Nanobody variants against ribosome-binding factor A

Target, ribosome-binding factor A from a Gammaproteobacteria bacterium: MAREFHRSDRVGEELQRALSEIIRDKLDDPRFRLVTITEVKLTRDLSHARVFVSTLDDTDHKEVVDALGRATGFMRGELGRRLVIRAVPQLHFEYDETLEQGQRLRSLIDEAVADDRQRADDEAD

Starting nanobody, numbered sequentially: DVQLVESGGGLVQPGGSLRLSCAASESISRVLLMAWYRQGPGEQRELVAVIYVSGSTDYADSVKGRFTISRDNAKNMVYLLMSNLRPEDTAVYYCNRGDGDPWGQGTQVTVSS

Predicted complex (target, then binder):
């Protein structure tokens, strides 16, 4: 009966917490004020981390990802100071389209409701 | 540099309980994870339980519900509370920071009637 932990998933959760704190506490860039880490996926050997982010404002998501990419050296240094870990993974930032897709659907629904309201008012005249 | 010393093993009857201790020579409060491994006679060393820096835990299926890993950061101690012990739990138990070498001497647990 072989059993196997998926440590990469658990370590990813721990890194998500630490990276979120670093972005909030140590990066003083206005582009990151509304940035949220939504998920961290590590390779099984823990050498590479895909870090998914979203933002609540209209900041260009490519610009946010590029700016975070330029800060990876700093963030890896901060991880090494905060956690005793054998090797700090390489960080690869990607934008999480899932939240934006949900907001887009909600906006389309709101527009349809507003259009219905307007047509009802026009017909009453 | 960090020394981890296991203790608390012994001979116990099936159904019995033991608490293993792991004493660390340096602070464990920021250590990403602490783990217990075990190696039975003629077997490969296997992971038994993990406690992460956040306090989250994971267990091998064979010990879920019977074993509890915990940590005391103030004392630099990690514990493994073993309940309802079975003969197949007989092994040398090792505490480790999850990355292998070097291993300590471990503590022997023997479950026999």
């Amino acid at each position: 009966m072989a059993r196997e932990f998926h440590r990469s998933d658990r370590v990813g959760e721990e890194l998500q917490r630490a990276l979120s704190e670093i972005i909030r506490d140590k990066l003083d860039d206005p582009r990151f004020r509304l940035v949220t880490i939504t998920e961290v996926k590590l390779t099984r050997d823990l050498s590479h981390a895909r870090v998914f982010v979203s933002t609540l404002d209209d900041t260009d998501h490519k610009e946010v990802v590029d700016a975070l990419g330029r800060a990876t050296g700093f963030m890896r240094g901060e991880l090494g100071r905060r956690l005793v870990i054998r090797a700090v993974p390489q960080l690869h930032f990607e934008y999480d389209e899932t939240l934006e897709q949900g907001q887009r659907l909600r906006s389309l629904i709101d527009e349809a409701v507003a259009d219905d309201r307007q047509r009802a008012d026009d017909e009453a005249d | 540099d960090v020394q981890l010393v296991e203790s608390g093993g012994g001979l116990v009857q099936p159904g019995g309980s033991l608490r293993l201790s792991c004493a660390a020579s340096e602070s464990i409060s920021r250590v990403l994870l602490m783990a217990w491994y075990r190696q039975g006679p003629g077997e490969q060393r296997e992971l038994v339980a993990v406690i992460y820096v956040s306090g989250s835990t994971d267990y091998a299926d064979s010990v879920k519900g019977r074993f509890t890993i915990s940590r005391d950061n103030a004392k630099n101690m990690v514990y493994l509370l073993m309940s309802n012990l079975r003969p197949e739990d007989t092994a040398v138990y090792y505490c480790n920071r999850g990355d292998g070498d070097p291993w300590g001497q471990g503590t022997q647990v023997t479950v026999s009637s």

All structures and binding effects here are computed, not measured, and may be mistaken.

The first variant combines L32V and D99V. Binder L32 rests against target V11, E14 and I85 and pairs its backbone with V84, while binder D99 contacts target R86. Computed binding goes down, and the starting nanobody remains the parent sequence. No reliable pose emerges; valine may be too short to fill leucine's place, though either swap could be responsible.

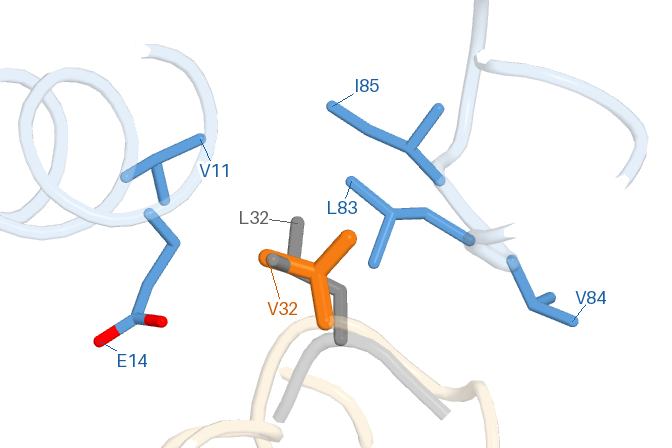
L32V near target V11, E14 and I85, with the old side chain gray, the new one orange and target residues blue. Each close-up shows one of several predicted models, with close polar atoms joined by dashes; the description keeps to bonds found in a majority of the models.

Y52F and R97G alter a tyrosine lying against target R10 and E14 and an arginine grazing target V84. The pair is predicted to be deleterious. The complex is too uncertain to trace the loss to either swap.

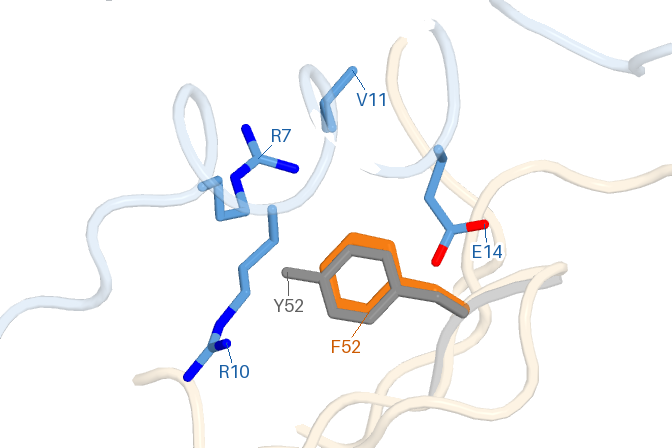
Y52F overlaid on the parent pose, near target R10 and E14.

Y52K alone replaces the ring beside target R10 and E14 with a flexible, positive chain. This is computed to be unfavorable. No clear binding mode remains, suggesting that lysine cannot reproduce the ring's packing.

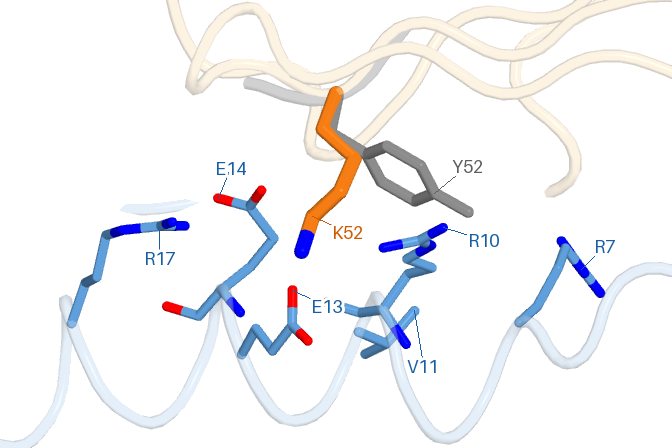
Y52K placed on the parent pose, beside target R10, E13 and E14.

Y52D changes the same tyrosine, and S56R a serine that only skims target E14 and R17. Computed binding falls. The nanobody's placement is unresolved, and losing the ring is again a plausible cause.

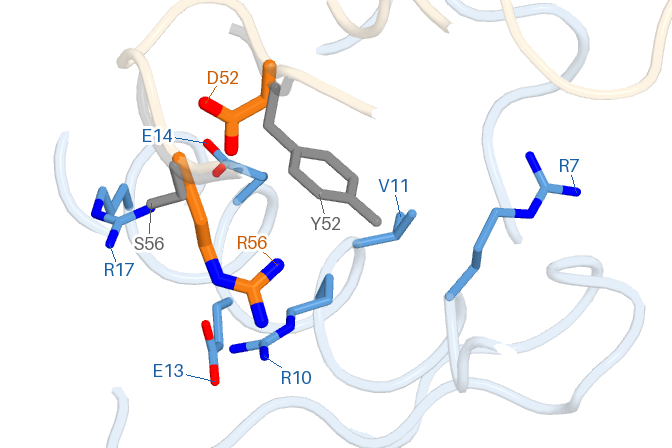
Y52D and S56R overlaid on the parent pose, with target R10, E14 and R17.

L32E puts an acid at the leucine touching target V11, E14 and I85, while Y52W enlarges the ring beside target R10. The prediction is unfavorable, with no dependable pose. Glutamate probably suits neither the nonpolar patch nor target E14, although tryptophan's bulk could also matter.

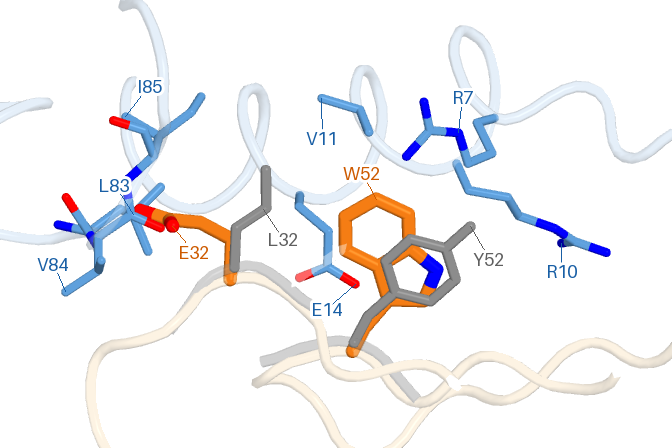
L32E and Y52W placed on the parent pose, among target R10, V11, E14 and I85.

R97K and G98A lie in CDR3, where the arginine brushes target V84 and the glycine backbone hydrogen-bonds to target R7. Together they lower computed binding. Without a trustworthy structure, the cause stays open.

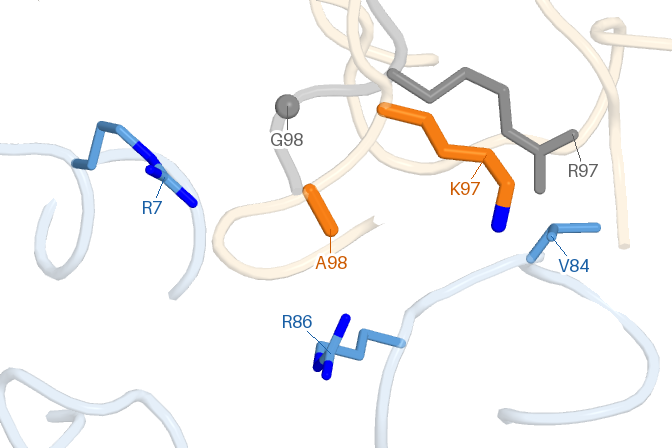
R97K and G98A beside target R7, V84 and R86.

L33E, D58E and G100F come together. Binder L33 hardly reaches target R7, D58 touches target F5 and forms a salt bridge with R10, and binder G100 has no stable partner. Computed binding goes up sharply, and all three swaps enter the parent sequence. E33 forms a salt bridge with target R7 and touches V11. E58 keeps the aspartate's partners and adds a hydrogen bond to the backbone of target H6, while F100 covers target I85 and R86. Elsewhere, binder S56 hydrogen-bonds to target E14 and binder A60 meets target F5. Charge pairing, longer reach and added nonpolar packing could all contribute, but their shares cannot be separated.

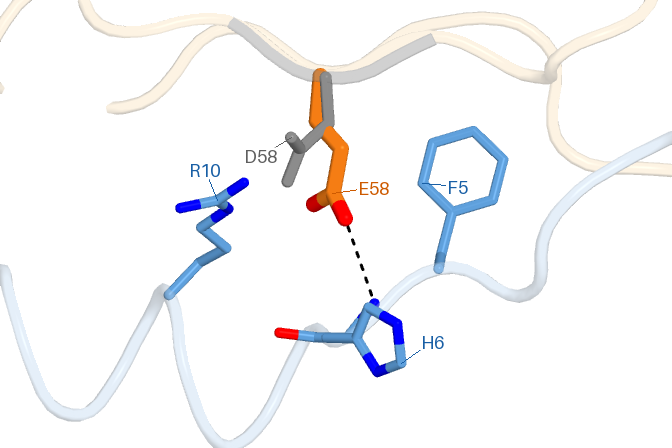
D58E with target F5, H6 and R10.

D99Q neutralizes an aspartate now paired with target R7 and R86, and F100Y adds a hydroxyl to the ring on target I85 and R86. The variant is predicted to be deleterious. Y100 keeps the ring's contacts, but Q99 only grazes target R86, and binder E33 and S56 lose their V11 packing and E14 hydrogen bond, respectively. The missing salt bridges are the likeliest explanation, though neither swap is tested alone.

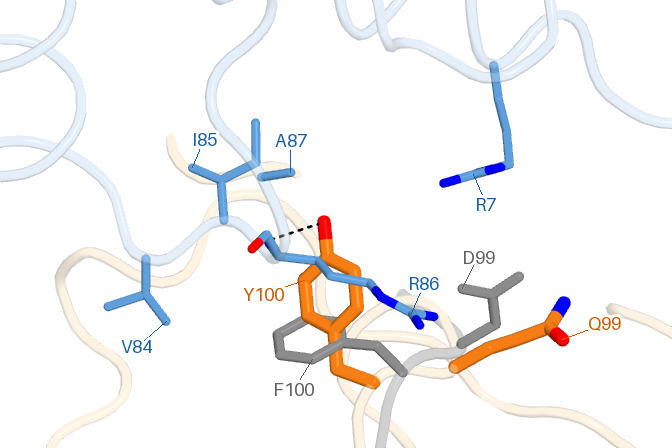
D99Q and F100Y near target R7, I85 and R86.

R30K changes a CDR1 arginine that touches target R82 and hydrogen-bonds to the backbones of R81 and V84. It is predicted to be neutral and is not kept. Lysine loses only the bond to target R81, which therefore seems dispensable.

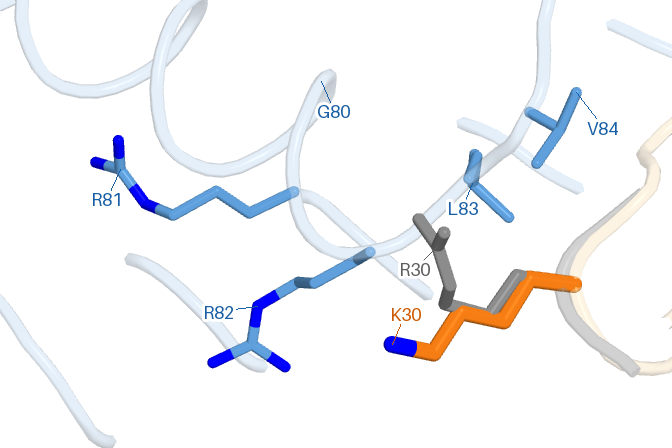
R30K beside target R81, R82 and V84.

S54L replaces a CDR2 serine hydrogen-bonded to target E14. Computed binding drops steeply. No convincing pose is found, perhaps because leucine places a nonpolar group against a carboxylate that needs a polar partner.

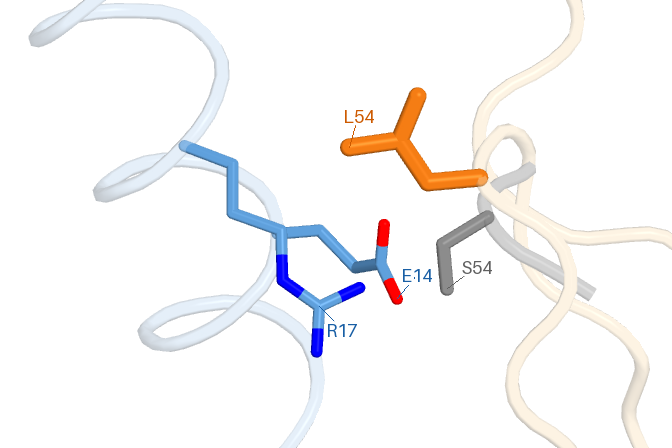
S54L with target E14 and R17.

S54R puts arginine in place of that same serine facing target E14. The swap is computed to be favorable and joins the parent sequence. R54 forms a salt bridge with target E14 and lies along both E14 and R17, despite the latter's like charge. Target E14 also gains packing from binder V53 while losing Y52's packing and S56's hydrogen bond. Set beside leucine, this suggests that complementing the acid matters more than staying small.

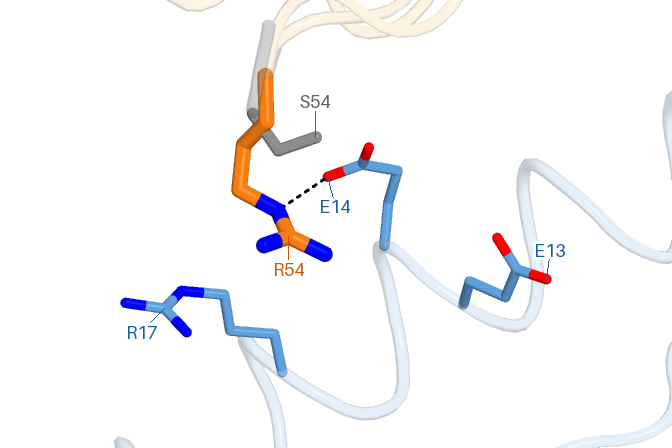
S54R with target E13, E14 and R17.

Y52H puts a smaller, more polar ring where tyrosine leans on target R10. It is predicted to be strongly deleterious. Histidine still touches R10, while binder D61 loses the contacts it has in the parent with target E4, including a backbone hydrogen bond. These changes do not readily explain so large a loss.

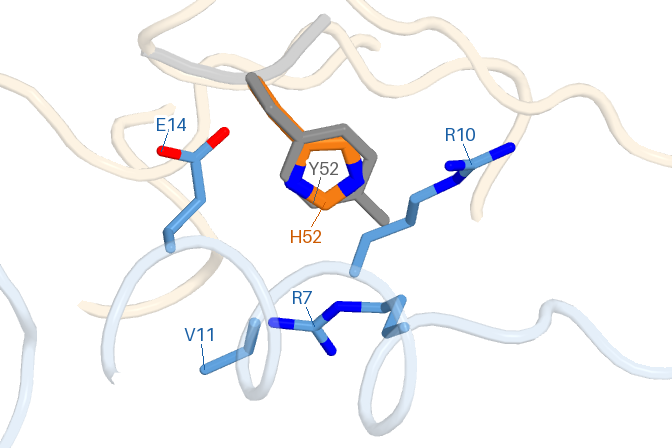
Y52H among target R7, R10, V11 and E14.

Y59L alters a residue in marginal contact with target E4 and F5. Computed binding is essentially unchanged, and the parent sequence stands. Leucine is similarly peripheral, which probably explains the tolerance. Binder Y52 regains target E14, and binder D61 loses its hydrogen bond to target E4.

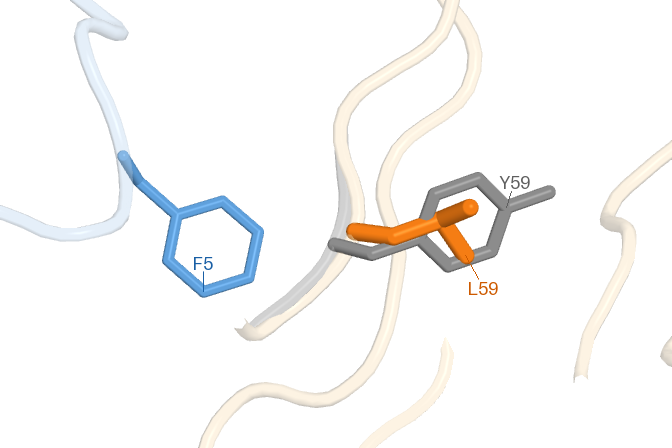
Y59L beside target F5.

V50F enlarges a valine resting on target F5, and Y52H again changes the ring on target R10. The combination is computed to be highly unfavorable, leaving no settled pose. Since Y52H is already costly alone, little can be inferred about F50.

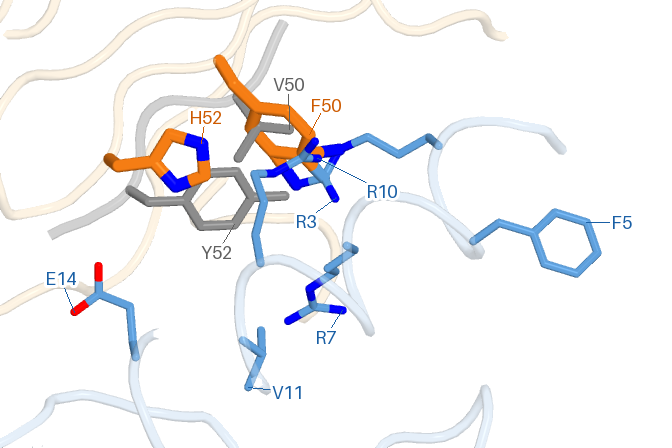
V50F and Y52H near target F5, R7 and R10.

V31T, R97G and F100W change, in turn, a valine against target V84, an arginine skimming it, and the ring on target I85 and R86. Computed binding goes far down. The geometry is uncertain; added polarity, a looser loop or an oversized ring might each be responsible.

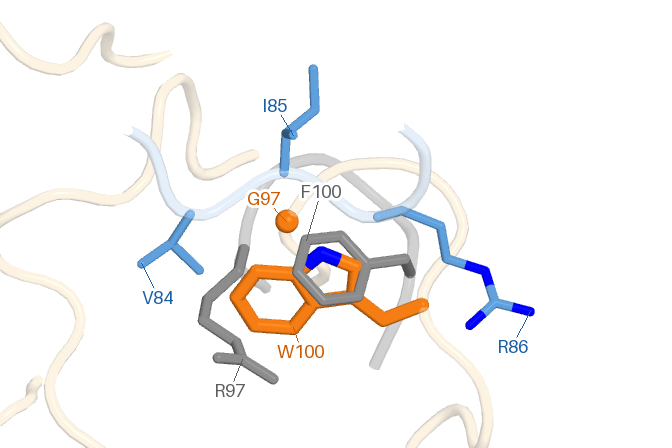
R97G and F100W with target V84, I85 and R86.

V31P is a single swap of the valine touching target V84. The predicted effect is severely deleterious, and no reliable complex forms. Proline restricts the backbone and lacks an amide hydrogen, so it may distort the stretch where binder R30 and L32 pair with target V84.

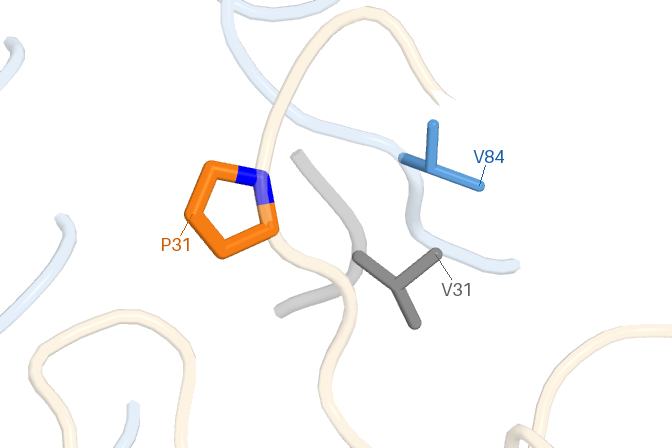
V31P overlaid on the parent pose, beside target V84.

L32G removes the side chain nestled among target V11, E14 and I85. Computed binding falls heavily, with no well-defined pose. Lost packing and a more flexible backbone are likely reasons, consistent with the earlier variants containing valine or glutamate here.

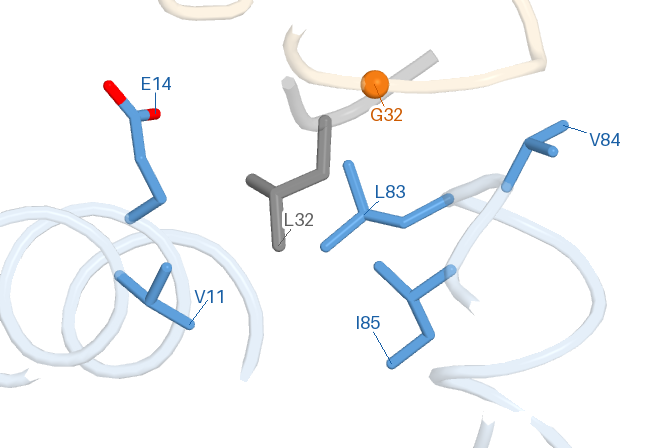
L32G placed on the parent pose, among target V11, E14 and I85.

V50I extends the valine on target F5, and G98V replaces a glycine that now lacks a lasting target contact. The pair is predicted to be beneficial, and both swaps are kept. I50 reaches target R7 as well as F5, while V98 only brushes R7. Binder D99 trades its salt bridge with target R86 for one with R7 and lies against R86, and binder F100 adds target V84. Fuller packing or a repositioned CDR3 could account for the gain; neither swap is isolated.

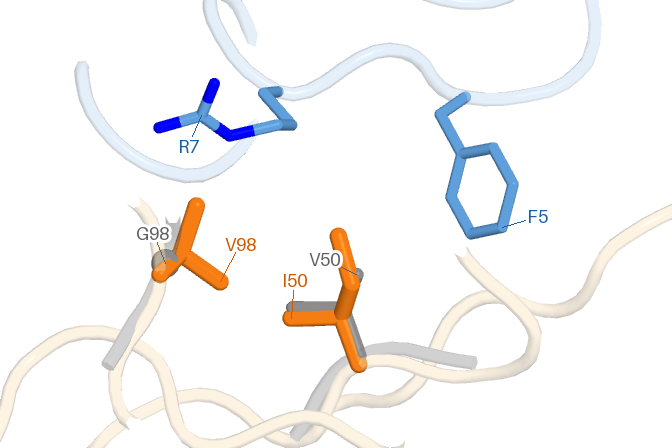
V50I and G98V with target F5 and R7.

The best design carries L33E, V50I, S54R, D58E, G98V and G100F. Its interface is confidently modelled, and its computed binding is far above that of the start.

Final sequence: DVQLVESGGGLVQPGGSLRLSCAASESISRVLEMAWYRQGPGEQRELVAIIYVRGSTEYADSVKGRFTISRDNAKNMVYLLMSNLRPEDTAVYYCNRVDFDPWGQGTQVTVSS

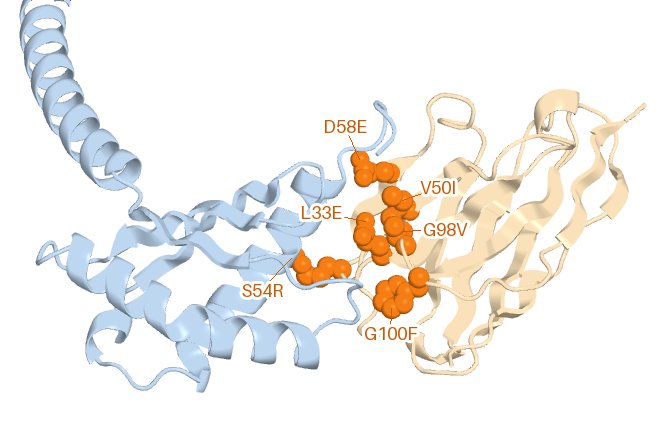
The final complex, with the target pale blue, the binder pale orange and side chains that differ from the start as orange spheres.

The predictions favor a binder whose CDR1 backbone, at positions 30 and 32, pairs with target V84, supported by valine at 31 and leucine at 32. They also favor nonpolar cover for two target loops: binder F100 over target V84, I85 and R86, and binder L47, I50 and A60 around target F5.

Around this packing, the favored side chains complement local charge. Acids at binder 33 and 99 face target R7, glutamate at 58 reaches target R10 and the H6 backbone, and arginine at 54 pairs with target E14. Tyrosine is preferred at binder 52, against target R10, since every variant replacing it lowers computed binding. Lysine at 30 and leucine at 59 are tolerated. The predictions argue against proline at 31, glycine at 32, histidine or lysine at 52, leucine at 54 and, less certainly, removing the charge at 99.